# Designing a nanobody against PqqD

The starting design is a 123-residue nanobody set against coenzyme PQQ synthesis protein D (PqqD) from an unclassified Parcubacteria group organism. Its CDR2 and framework cover one of the target's sheet surfaces, while CDR3 follows a strand and reaches a helix.

Target sequence: MSKTRPLIDDKKAKIGKSSLFKKTDEGLFVVNLKTGLYYTINGSGEHIWLAIKKGKKPRQIVKDLAKRFRIKIEKAEREVVSYLEKLEKEKLIIRCR

Starting nanobody: QVQLQESGGGLVQAGDSLRLSCAASGRTSGINAMGWFRQAPGKEREFVAASGSGTLYADSVKGRFTISRNNAKNTVYLQMNSLKPEDTAVYYCVAWLRIASSDTISPNKERYWGQGTQVTVSS

The two are predicted to dock like this:
């Protein structure tokens, strides 16, 4: 059986230098200092954000998310891929190359 | 839809304090966060402080400035202590409205700016 190609780029992401954030009881309170936009990040997004801050690679984030939220690995991968794309589009993270 | 009016700016000496106020009017029920940016002559507008689900401060003002809100009056305050000449700027109030969203990231992209209030700190 041939393996399918991974959907996820496993290169580490980093919180962008312009992303000022603070963890609160309601999730993450984030300001992008360049755009002046304000964000709230919670739920699975909060777990993904904090994993990025700890320096975890995307495949490890997928595994952690699947275990934490008791979802299939394939679903966790789609969610991590989509969320990383959203964070990068908002200039809240950078992707290491 | 939201109007912001700043007040409390002025000319002071280094080491003095000032308290800025910003009152919101209009369709204020959707305001999720309020805050302050500032712009010095010849520089880009920079973030100062925000009050929403928590508080955030720029490193340059941390420990000297305190942001607070009176939600009943739809008013945000910036208490500025130990003022320095480097704090000289036009201070702009900002209000971020909640945009309805079902995902795990909720950008508050709709925002309103005040007209600004001048703060001048002489040595």
């Amino acid at each position: 059986m041939s393996k399918t190609r991974p959907l996820i780029d496993d290169k580490k992401a980093k919180i962008g230098k312009s992303s000022l954030f603070k963890k609160t009881d309601e999730g993450l309170f984030v300001v992008n200092l360049k755009t002046g936009l304000y964000y709230t990040i919670n739920g699975s997004g909060e777990h993904i954000w904090l994993a990025i801050k700890k320096g975890k690679k995307p495949r490890q984030i997928v595994k952690d998310l699947a275990k934490r939220f008791r979802i299939k690995i394939e679903k966790a991968e789609r969610e991590v891929v989509s969320y990383l794309e959203k964070l990068e589009k908002e200039k809240l993270i950078i992707r290491c190359r | 839809q939201v109007q912001l009016q700043e007040s409390g700016g002025g000319l002071v000496q280094a080491g003095d304090s000032l308290r800025l106020s910003c009152a919101a009017s209009g369709r204020t029920s959707g305001i999720n966060a309020m805050g302050w940016f500032r712009q010095a002559p010849g520089k880009e507008r920079e973030f100062v402080a925000a009050s929403g689900s928590g508080t955030l401060y720029a490193d340059s003002v941390k420990g000297r400035f305190t942001i607070s809100r009176n939600n009943a009056k739809n008013t945000v305050y910036l208490q500025m202590n130990s003022l320095k000449p480097e704090d000289t700027a036009v201070y702009y109030c900002v209000a971020w409205l909640r945009i309805a969203s079902s995902d795990t990231i909720s950008p508050n992209k709709e925002r309103y700016w005040g007209q600004g209030t001048q703060v001048t700190v002489s040595s």

Numbering runs sequentially along each chain, without an antibody scheme. All structures and binding effects here are predicted, not measured.

Nanobody Phe47 and Leu56 lie against a largely hydrophobic patch around target Leu20 and Val31. Nanobody Asn32, Ala33, Trp96 and Asn108 surround target Tyr38, and nanobody Asp103 forms a salt bridge with Lys86 on the target's helix.

## The sheet surface and its surroundings

Q: What happens on changing leucine 56 to lysine, tyrosine 57 to histidine and arginine 111 to leucine? In CDR2, Leu56 contacts target Leu20, Phe21, Lys22, Phe29, Val30 and Val31, and Tyr57 grazes Leu20. In CDR3, Arg111 hydrogen-bonds to the backbone of target Thr35 and Gly36.

A: The mutant is expected to reduce affinity sharply, and no reliable binding mode emerges. A charge in a hydrophobic patch and the loss of arginine's hydrogen bonds are both plausible causes.

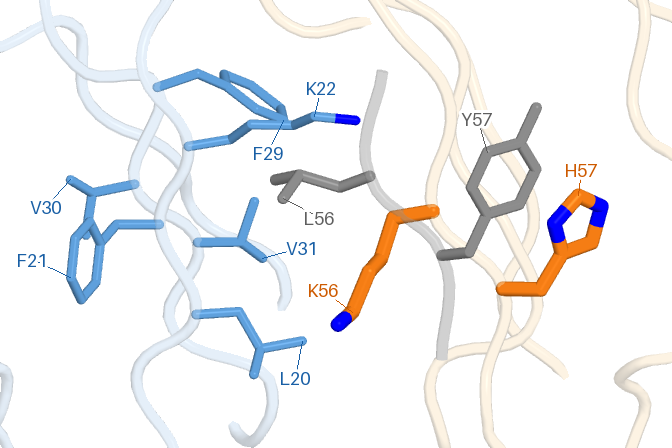
Leucine 56 to lysine and tyrosine 57 to histidine near target Leu20, Phe21 and Phe29, with old side chains gray, new ones orange and target residues blue. In every panel, a dashed line is a polar contact in that particular model; some don't hold up in repeat predictions, and the text doesn't count them.

Q: How does the design take asparagine 32 to serine with aspartate 103 to serine? Asn32 in CDR1 rests on target Tyr38, and Asp103 in CDR3 pairs with target Lys86.

A: The predicted effect is negative, and the nanobody's placement becomes uncertain. Serine cannot keep the salt bridge and offers Tyr38 less surface, so either mutation could be responsible.

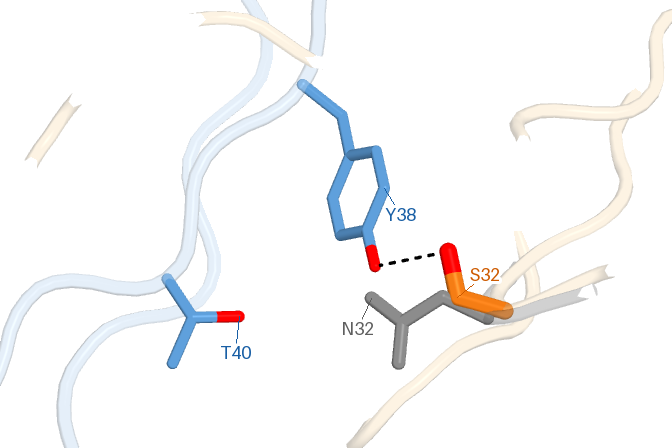
Asparagine 32 to serine beside target Tyr38 and Thr40.

Q: What about alanine 50 to tyrosine, leucine 56 to tyrosine and isoleucine 105 to proline? Ala50 in CDR2 skims target Phe29 and Val31, near Leu56's patch. Ile105 in CDR3 sits among target Tyr39, Ile41, Tyr83 and Lys86.

A: This combination is predicted to be severely deleterious, with no dependable model of the complex. Two new rings may crowd the sheet, and proline may distort CDR3.

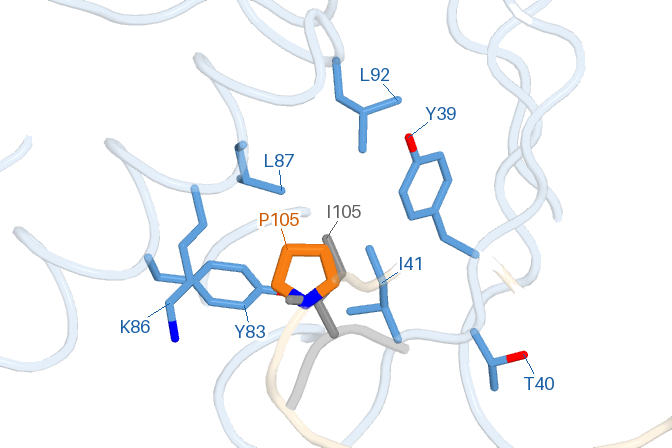
Isoleucine 105 to proline among target Tyr39, Ile41, Tyr83 and Lys86.

Q: How do glycine 54 to arginine and tyrosine 57 to tryptophan fare? Gly54 in CDR2 only brushes target Thr24 and Phe29, as Tyr57 does Leu20.

A: They are expected to hurt, and the new contacts cannot be read with confidence. Added bulk, or a positive charge near target Lys22, may be the difficulty.

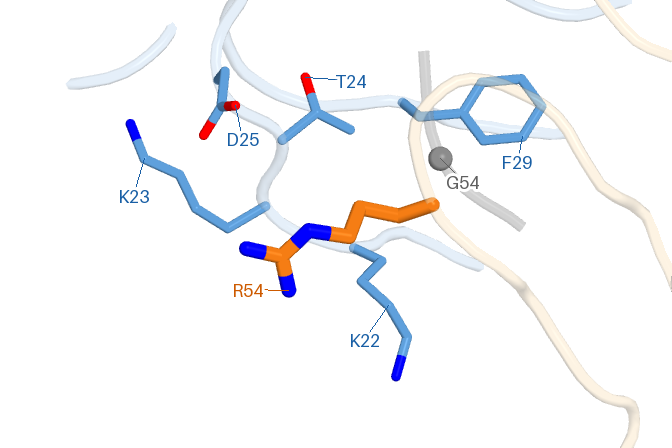
Glycine 54 to arginine near target Lys22, Thr24 and Phe29.

Q: What does serine 53 to arginine do? This CDR2 serine makes faint contact with target Thr24, Glu26, Phe29 and Tyr38.

A: It is predicted to be neutral. Arg53 forms a salt bridge with Glu26 and leans on Phe29, but the cost of desolvating the charges and ordering a long side chain may cancel the gain. The starting design remains the best design so far.

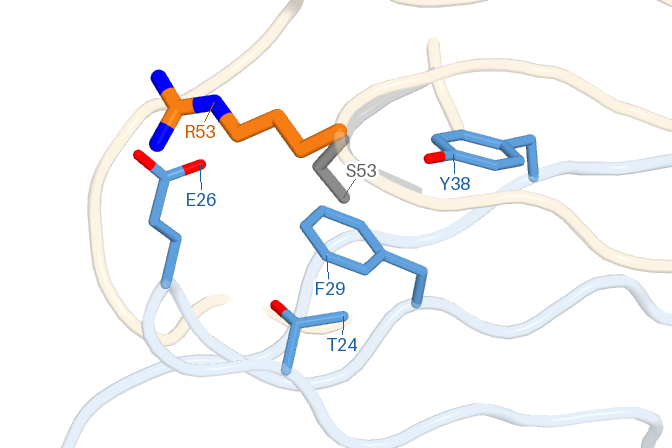
Serine 53 to arginine beside target Glu26 and Phe29.

## Where CDR3 meets the strand and helix

Q: What follows from isoleucine 105 to leucine, serine 106 to threonine and lysine 109 to arginine, all in CDR3? Ile105 contacts target Tyr39, Ile41, Tyr83 and Lys86. Ser106 lightly touches target Tyr38, Tyr39 and Thr40, and Lys109 lies on target Leu37.

A: The trio is expected to enhance affinity, and this mutant becomes the best design so far. Leu105 keeps isoleucine's partners and adds target Leu87, Thr106 makes a backbone-to-backbone hydrogen bond with Thr40, and Arg109 forms a salt bridge with target Glu90. Fuller packing, threonine's preference for strands and the charge pair could each contribute.

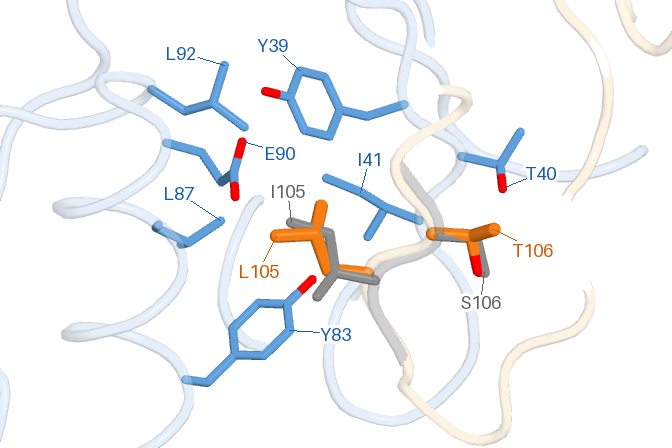
Isoleucine 105 to leucine and serine 106 to threonine near target Tyr39, Thr40, Tyr83 and Leu87.

## Around target Phe29 and Tyr38

Q: What comes of alanine 33 to serine with leucine 56 to valine? Ala33 in CDR1 sits against target Tyr38, while Leu56 covers target Leu20, Phe21, Lys22, Phe29 and Val31.

A: The predicted effect is strongly negative, leaving no trustworthy pose. Valine may be too short to span the patch, or serine too polar beside the ring. Every replacement of Leu56 fares badly, though always alongside other mutations.

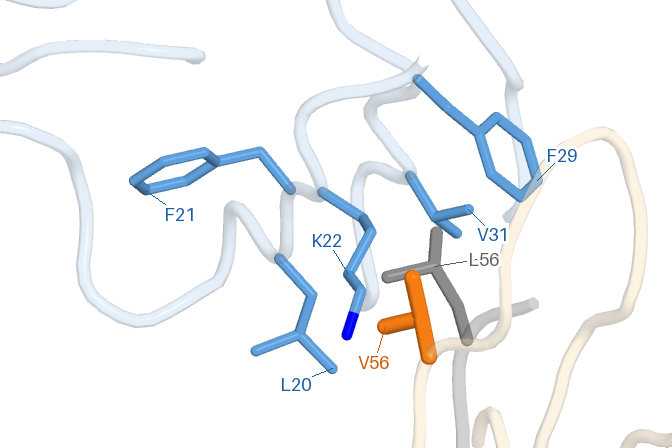
Leucine 56 to valine against target Leu20, Phe21, Lys22, Phe29 and Val31.

Q: And glycine 54 to asparagine, where the glycine just grazes target Thr24 and Phe29?

A: This mutation is predicted to be harmful, even though Asn54 hydrogen-bonds to target Lys22 and contacts both it and Thr24. Those gains do not explain the result; the site may be too tight for asparagine.

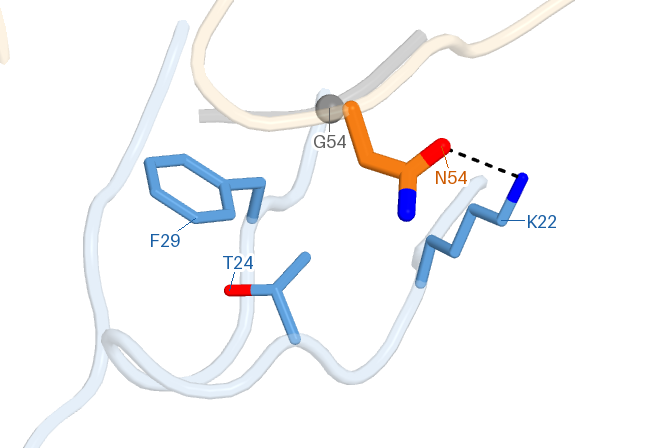
Glycine 54 to asparagine beside target Lys22, Thr24 and Phe29.

Q: What is the effect of alanine 33 to methionine with threonine 106 to phenylalanine? Ala33 touches target Tyr38, and Thr106 pairs through its backbone with target Thr40.

A: The pair is expected to hurt badly, and the complex cannot be modelled convincingly. Either larger side chain might push the nanobody away from the strand.

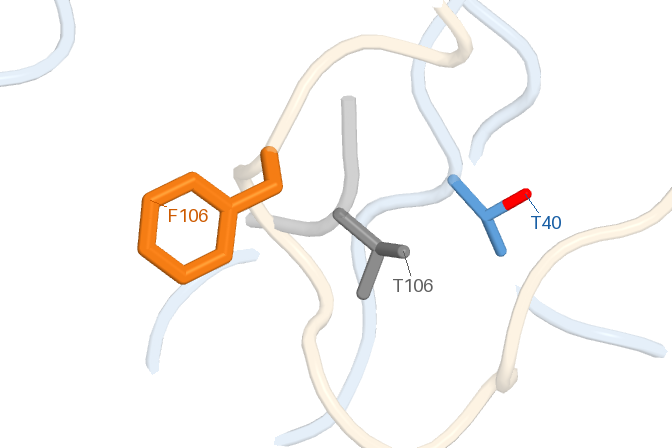
Threonine 106 to phenylalanine beside target Thr40.

Q: How does serine 53 to arginine fare together with glycine 54 to serine? Ser53 now rests on target Glu26, and Gly54 skims target Thr24 and Phe29.

A: The mutant is predicted to be beneficial, and both mutations are kept. Arg53 forms its salt bridge with Glu26 and lies on Phe29, while Ser54 brushes target Lys22, Thr24 and Phe29. Elsewhere, nanobody Leu56 loses target Val31, and nanobody Asn108 loses a hydrogen bond to the Tyr38 backbone. Arg53 alone was predicted neutral, which suggests a role for Ser54, but the CDR3 background has also changed since then.

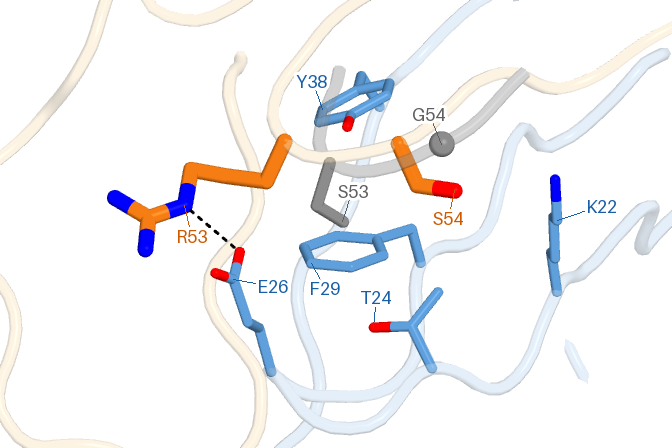
Serine 53 to arginine and glycine 54 to serine near target Lys22, Thr24, Glu26 and Phe29.

Q: What results from tryptophan 96 to methionine? This CDR3 tryptophan hydrogen-bonds to the backbone of target Gly36 and presses against target Tyr38.

A: Affinity is expected to fall steeply, and no clear binding mode remains. Methionine has neither the ring NH nor the broad, flat surface, so it probably fails in both roles.

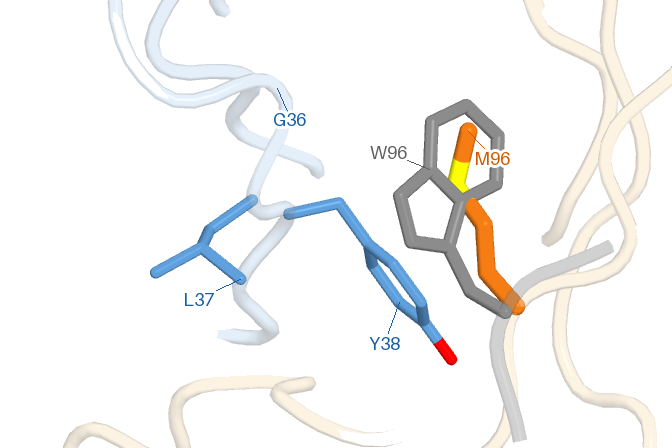
Tryptophan 96 to methionine near target Gly36, Leu37 and Tyr38.

## The CDR2 and CDR3 loops

Q: What happens with serine 54 to glycine and threonine 104 to proline? Ser54 lightly touches target Lys22, Thr24 and Phe29. Thr104 in CDR3 contacts target Asn42, pairs with its backbone, and makes another backbone hydrogen bond to target Tyr83.

A: The mutant is predicted to be deleterious. Gly54 no longer reaches Lys22. Pro104 keeps the Asn42 backbone bond and rests on Tyr83, but the hydrogen bond to Tyr83 disappears, as expected for a residue without a backbone NH. Either loss may matter.

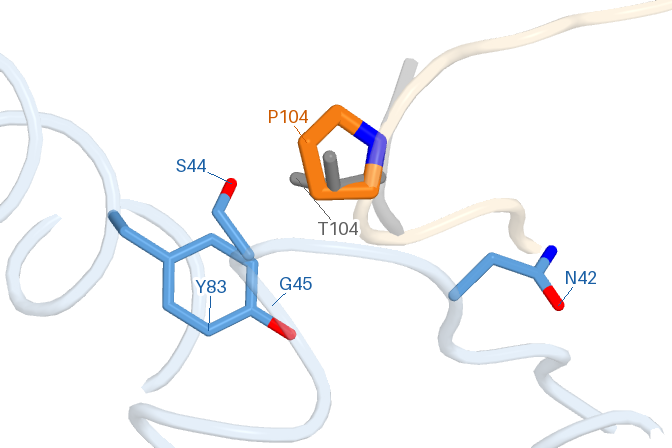
Threonine 104 to proline near target Asn42, Gly45 and Tyr83.

Q: What about serine 54 to alanine, given serine's slight contact with target Lys22, Thr24 and Phe29?

A: It is expected to help, and it joins the best design so far. Ala54 settles against Phe29, although nanobody Arg109 loses contact with target Leu37. A methyl group probably suits the aromatic ring better than a polar group does, while staying small enough to fit.

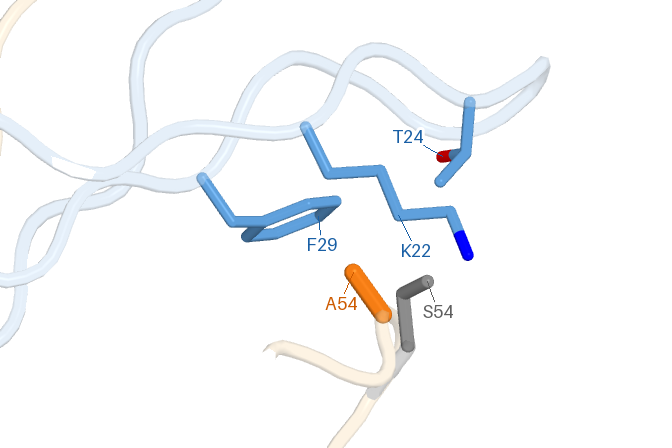
Serine 54 to alanine beside target Lys22, Thr24 and Phe29.

Q: How does the design respond to tryptophan 96 to leucine with proline 107 to glutamine? Trp96 engages target Gly36 and Tyr38, and Pro107 in CDR3 lies on target Tyr39.

A: These mutations are predicted to be very harmful, and the pose becomes unreliable. Leucine cannot donate tryptophan's hydrogen bond, and glutamine may loosen the loop.

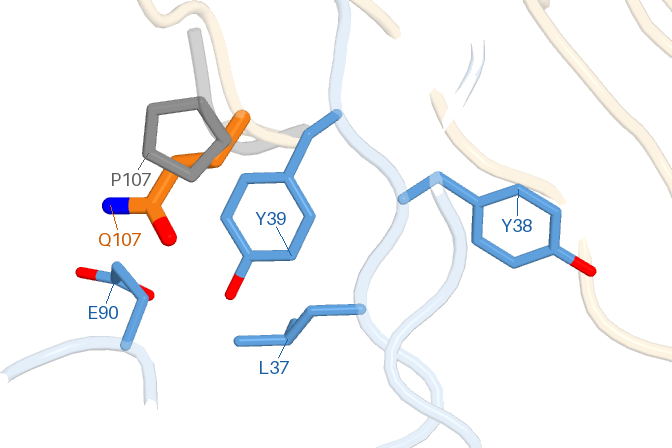
Proline 107 to glutamine near target Leu37, Tyr39 and Glu90.

Q: What does tryptophan 96 to leucine do alone, at that same contact with target Gly36 and Tyr38?

A: The predicted effect is again strongly negative, with no credible pose. This mutation suffices for a large loss, so the effect of Gln107 stays unknown. As with methionine, hydrophobicity alone seems unable to replace the indole ring.

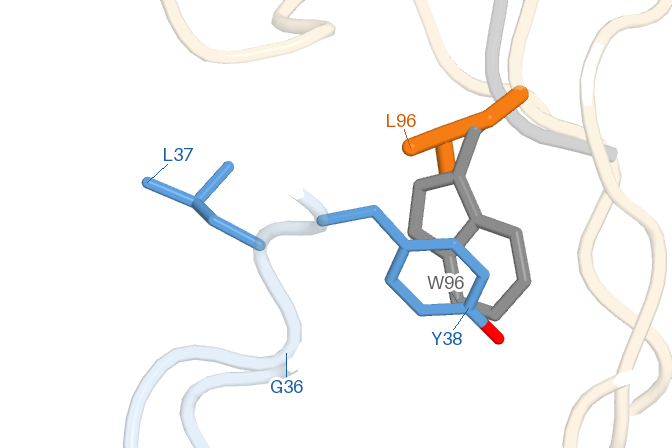
Tryptophan 96 to leucine near target Gly36, Leu37 and Tyr38.

Q: What comes of isoleucine 99 to serine and asparagine 108 to serine, both in CDR3? Ile99 has no persistent target contact, while Asn108 rests on target Tyr38 and pairs with its backbone.

A: The mutant is predicted to be helpful, and both mutations are kept. Ser99 still makes no lasting contact, Ser108 preserves both interactions with Tyr38, and nanobody Thr104 stops packing against target Asn42. The contacts do not account for the gain, which might reflect the loop's own conformation.

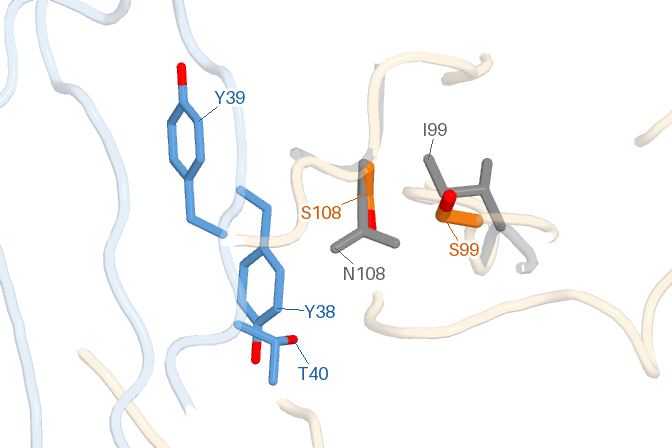
Asparagine 108 to serine and isoleucine 99 to serine, with target Tyr38, Tyr39 and Thr40.

## What the target wants

This last mutant is the best overall, with a confidently modelled interface and a far better predicted outcome than the start. It carries Arg53, Ala54, Ser99, Leu105, Thr106, Ser108 and Arg109.

Final nanobody: QVQLQESGGGLVQAGDSLRLSCAASGRTSGINAMGWFRQAPGKEREFVAASGRATLYADSVKGRFTISRNNAKNTVYLQMNSLKPEDTAVYYCVAWLRSASSDTLTPSRERYWGQGTQVTVSS

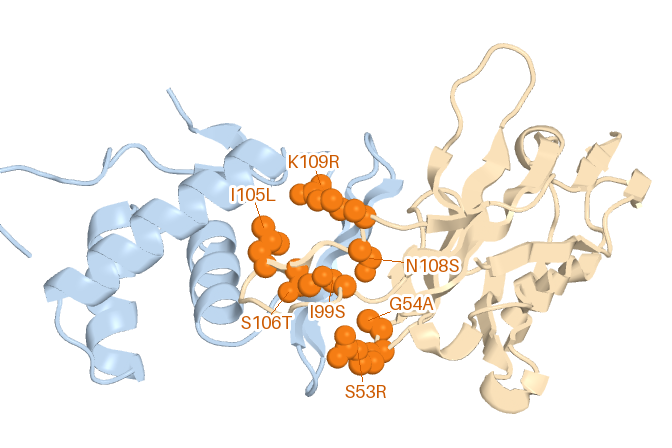
The final complex, with the target pale blue, the nanobody pale orange and side chains that differ from the start as orange spheres.

The predictions favor a CDR3 that runs along the target's strand, with nanobody positions 104, 106 and 108 pairing through their backbones with target Asn42, Thr40 and Tyr38. Leucine at 105 suits the hydrophobic site between strand and helix. Nanobody Asp103 and Arg109 complement target Lys86 and Glu90, and Arg111 holds the backbone of target Thr35 and Gly36.

The clearest predicted requirement is tryptophan at nanobody position 96, which serves both target Gly36 and Tyr38. On the sheet, the favored arrangement keeps nanobody Phe47 and Leu56 on the hydrophobic patch and puts a small, nonpolar alanine at 54 against target Phe29. Arginine at 53 fits beside target Glu26, though it shows no predicted benefit alone.

The predictions argue against methionine or leucine at 96 and asparagine at 54. With less certainty, because these mutations come in groups, they also discourage replacing Ala33 or Leu56, removing the charge at 103, placing proline at 104 or 105, and adding bulk at 50, 54 or 106.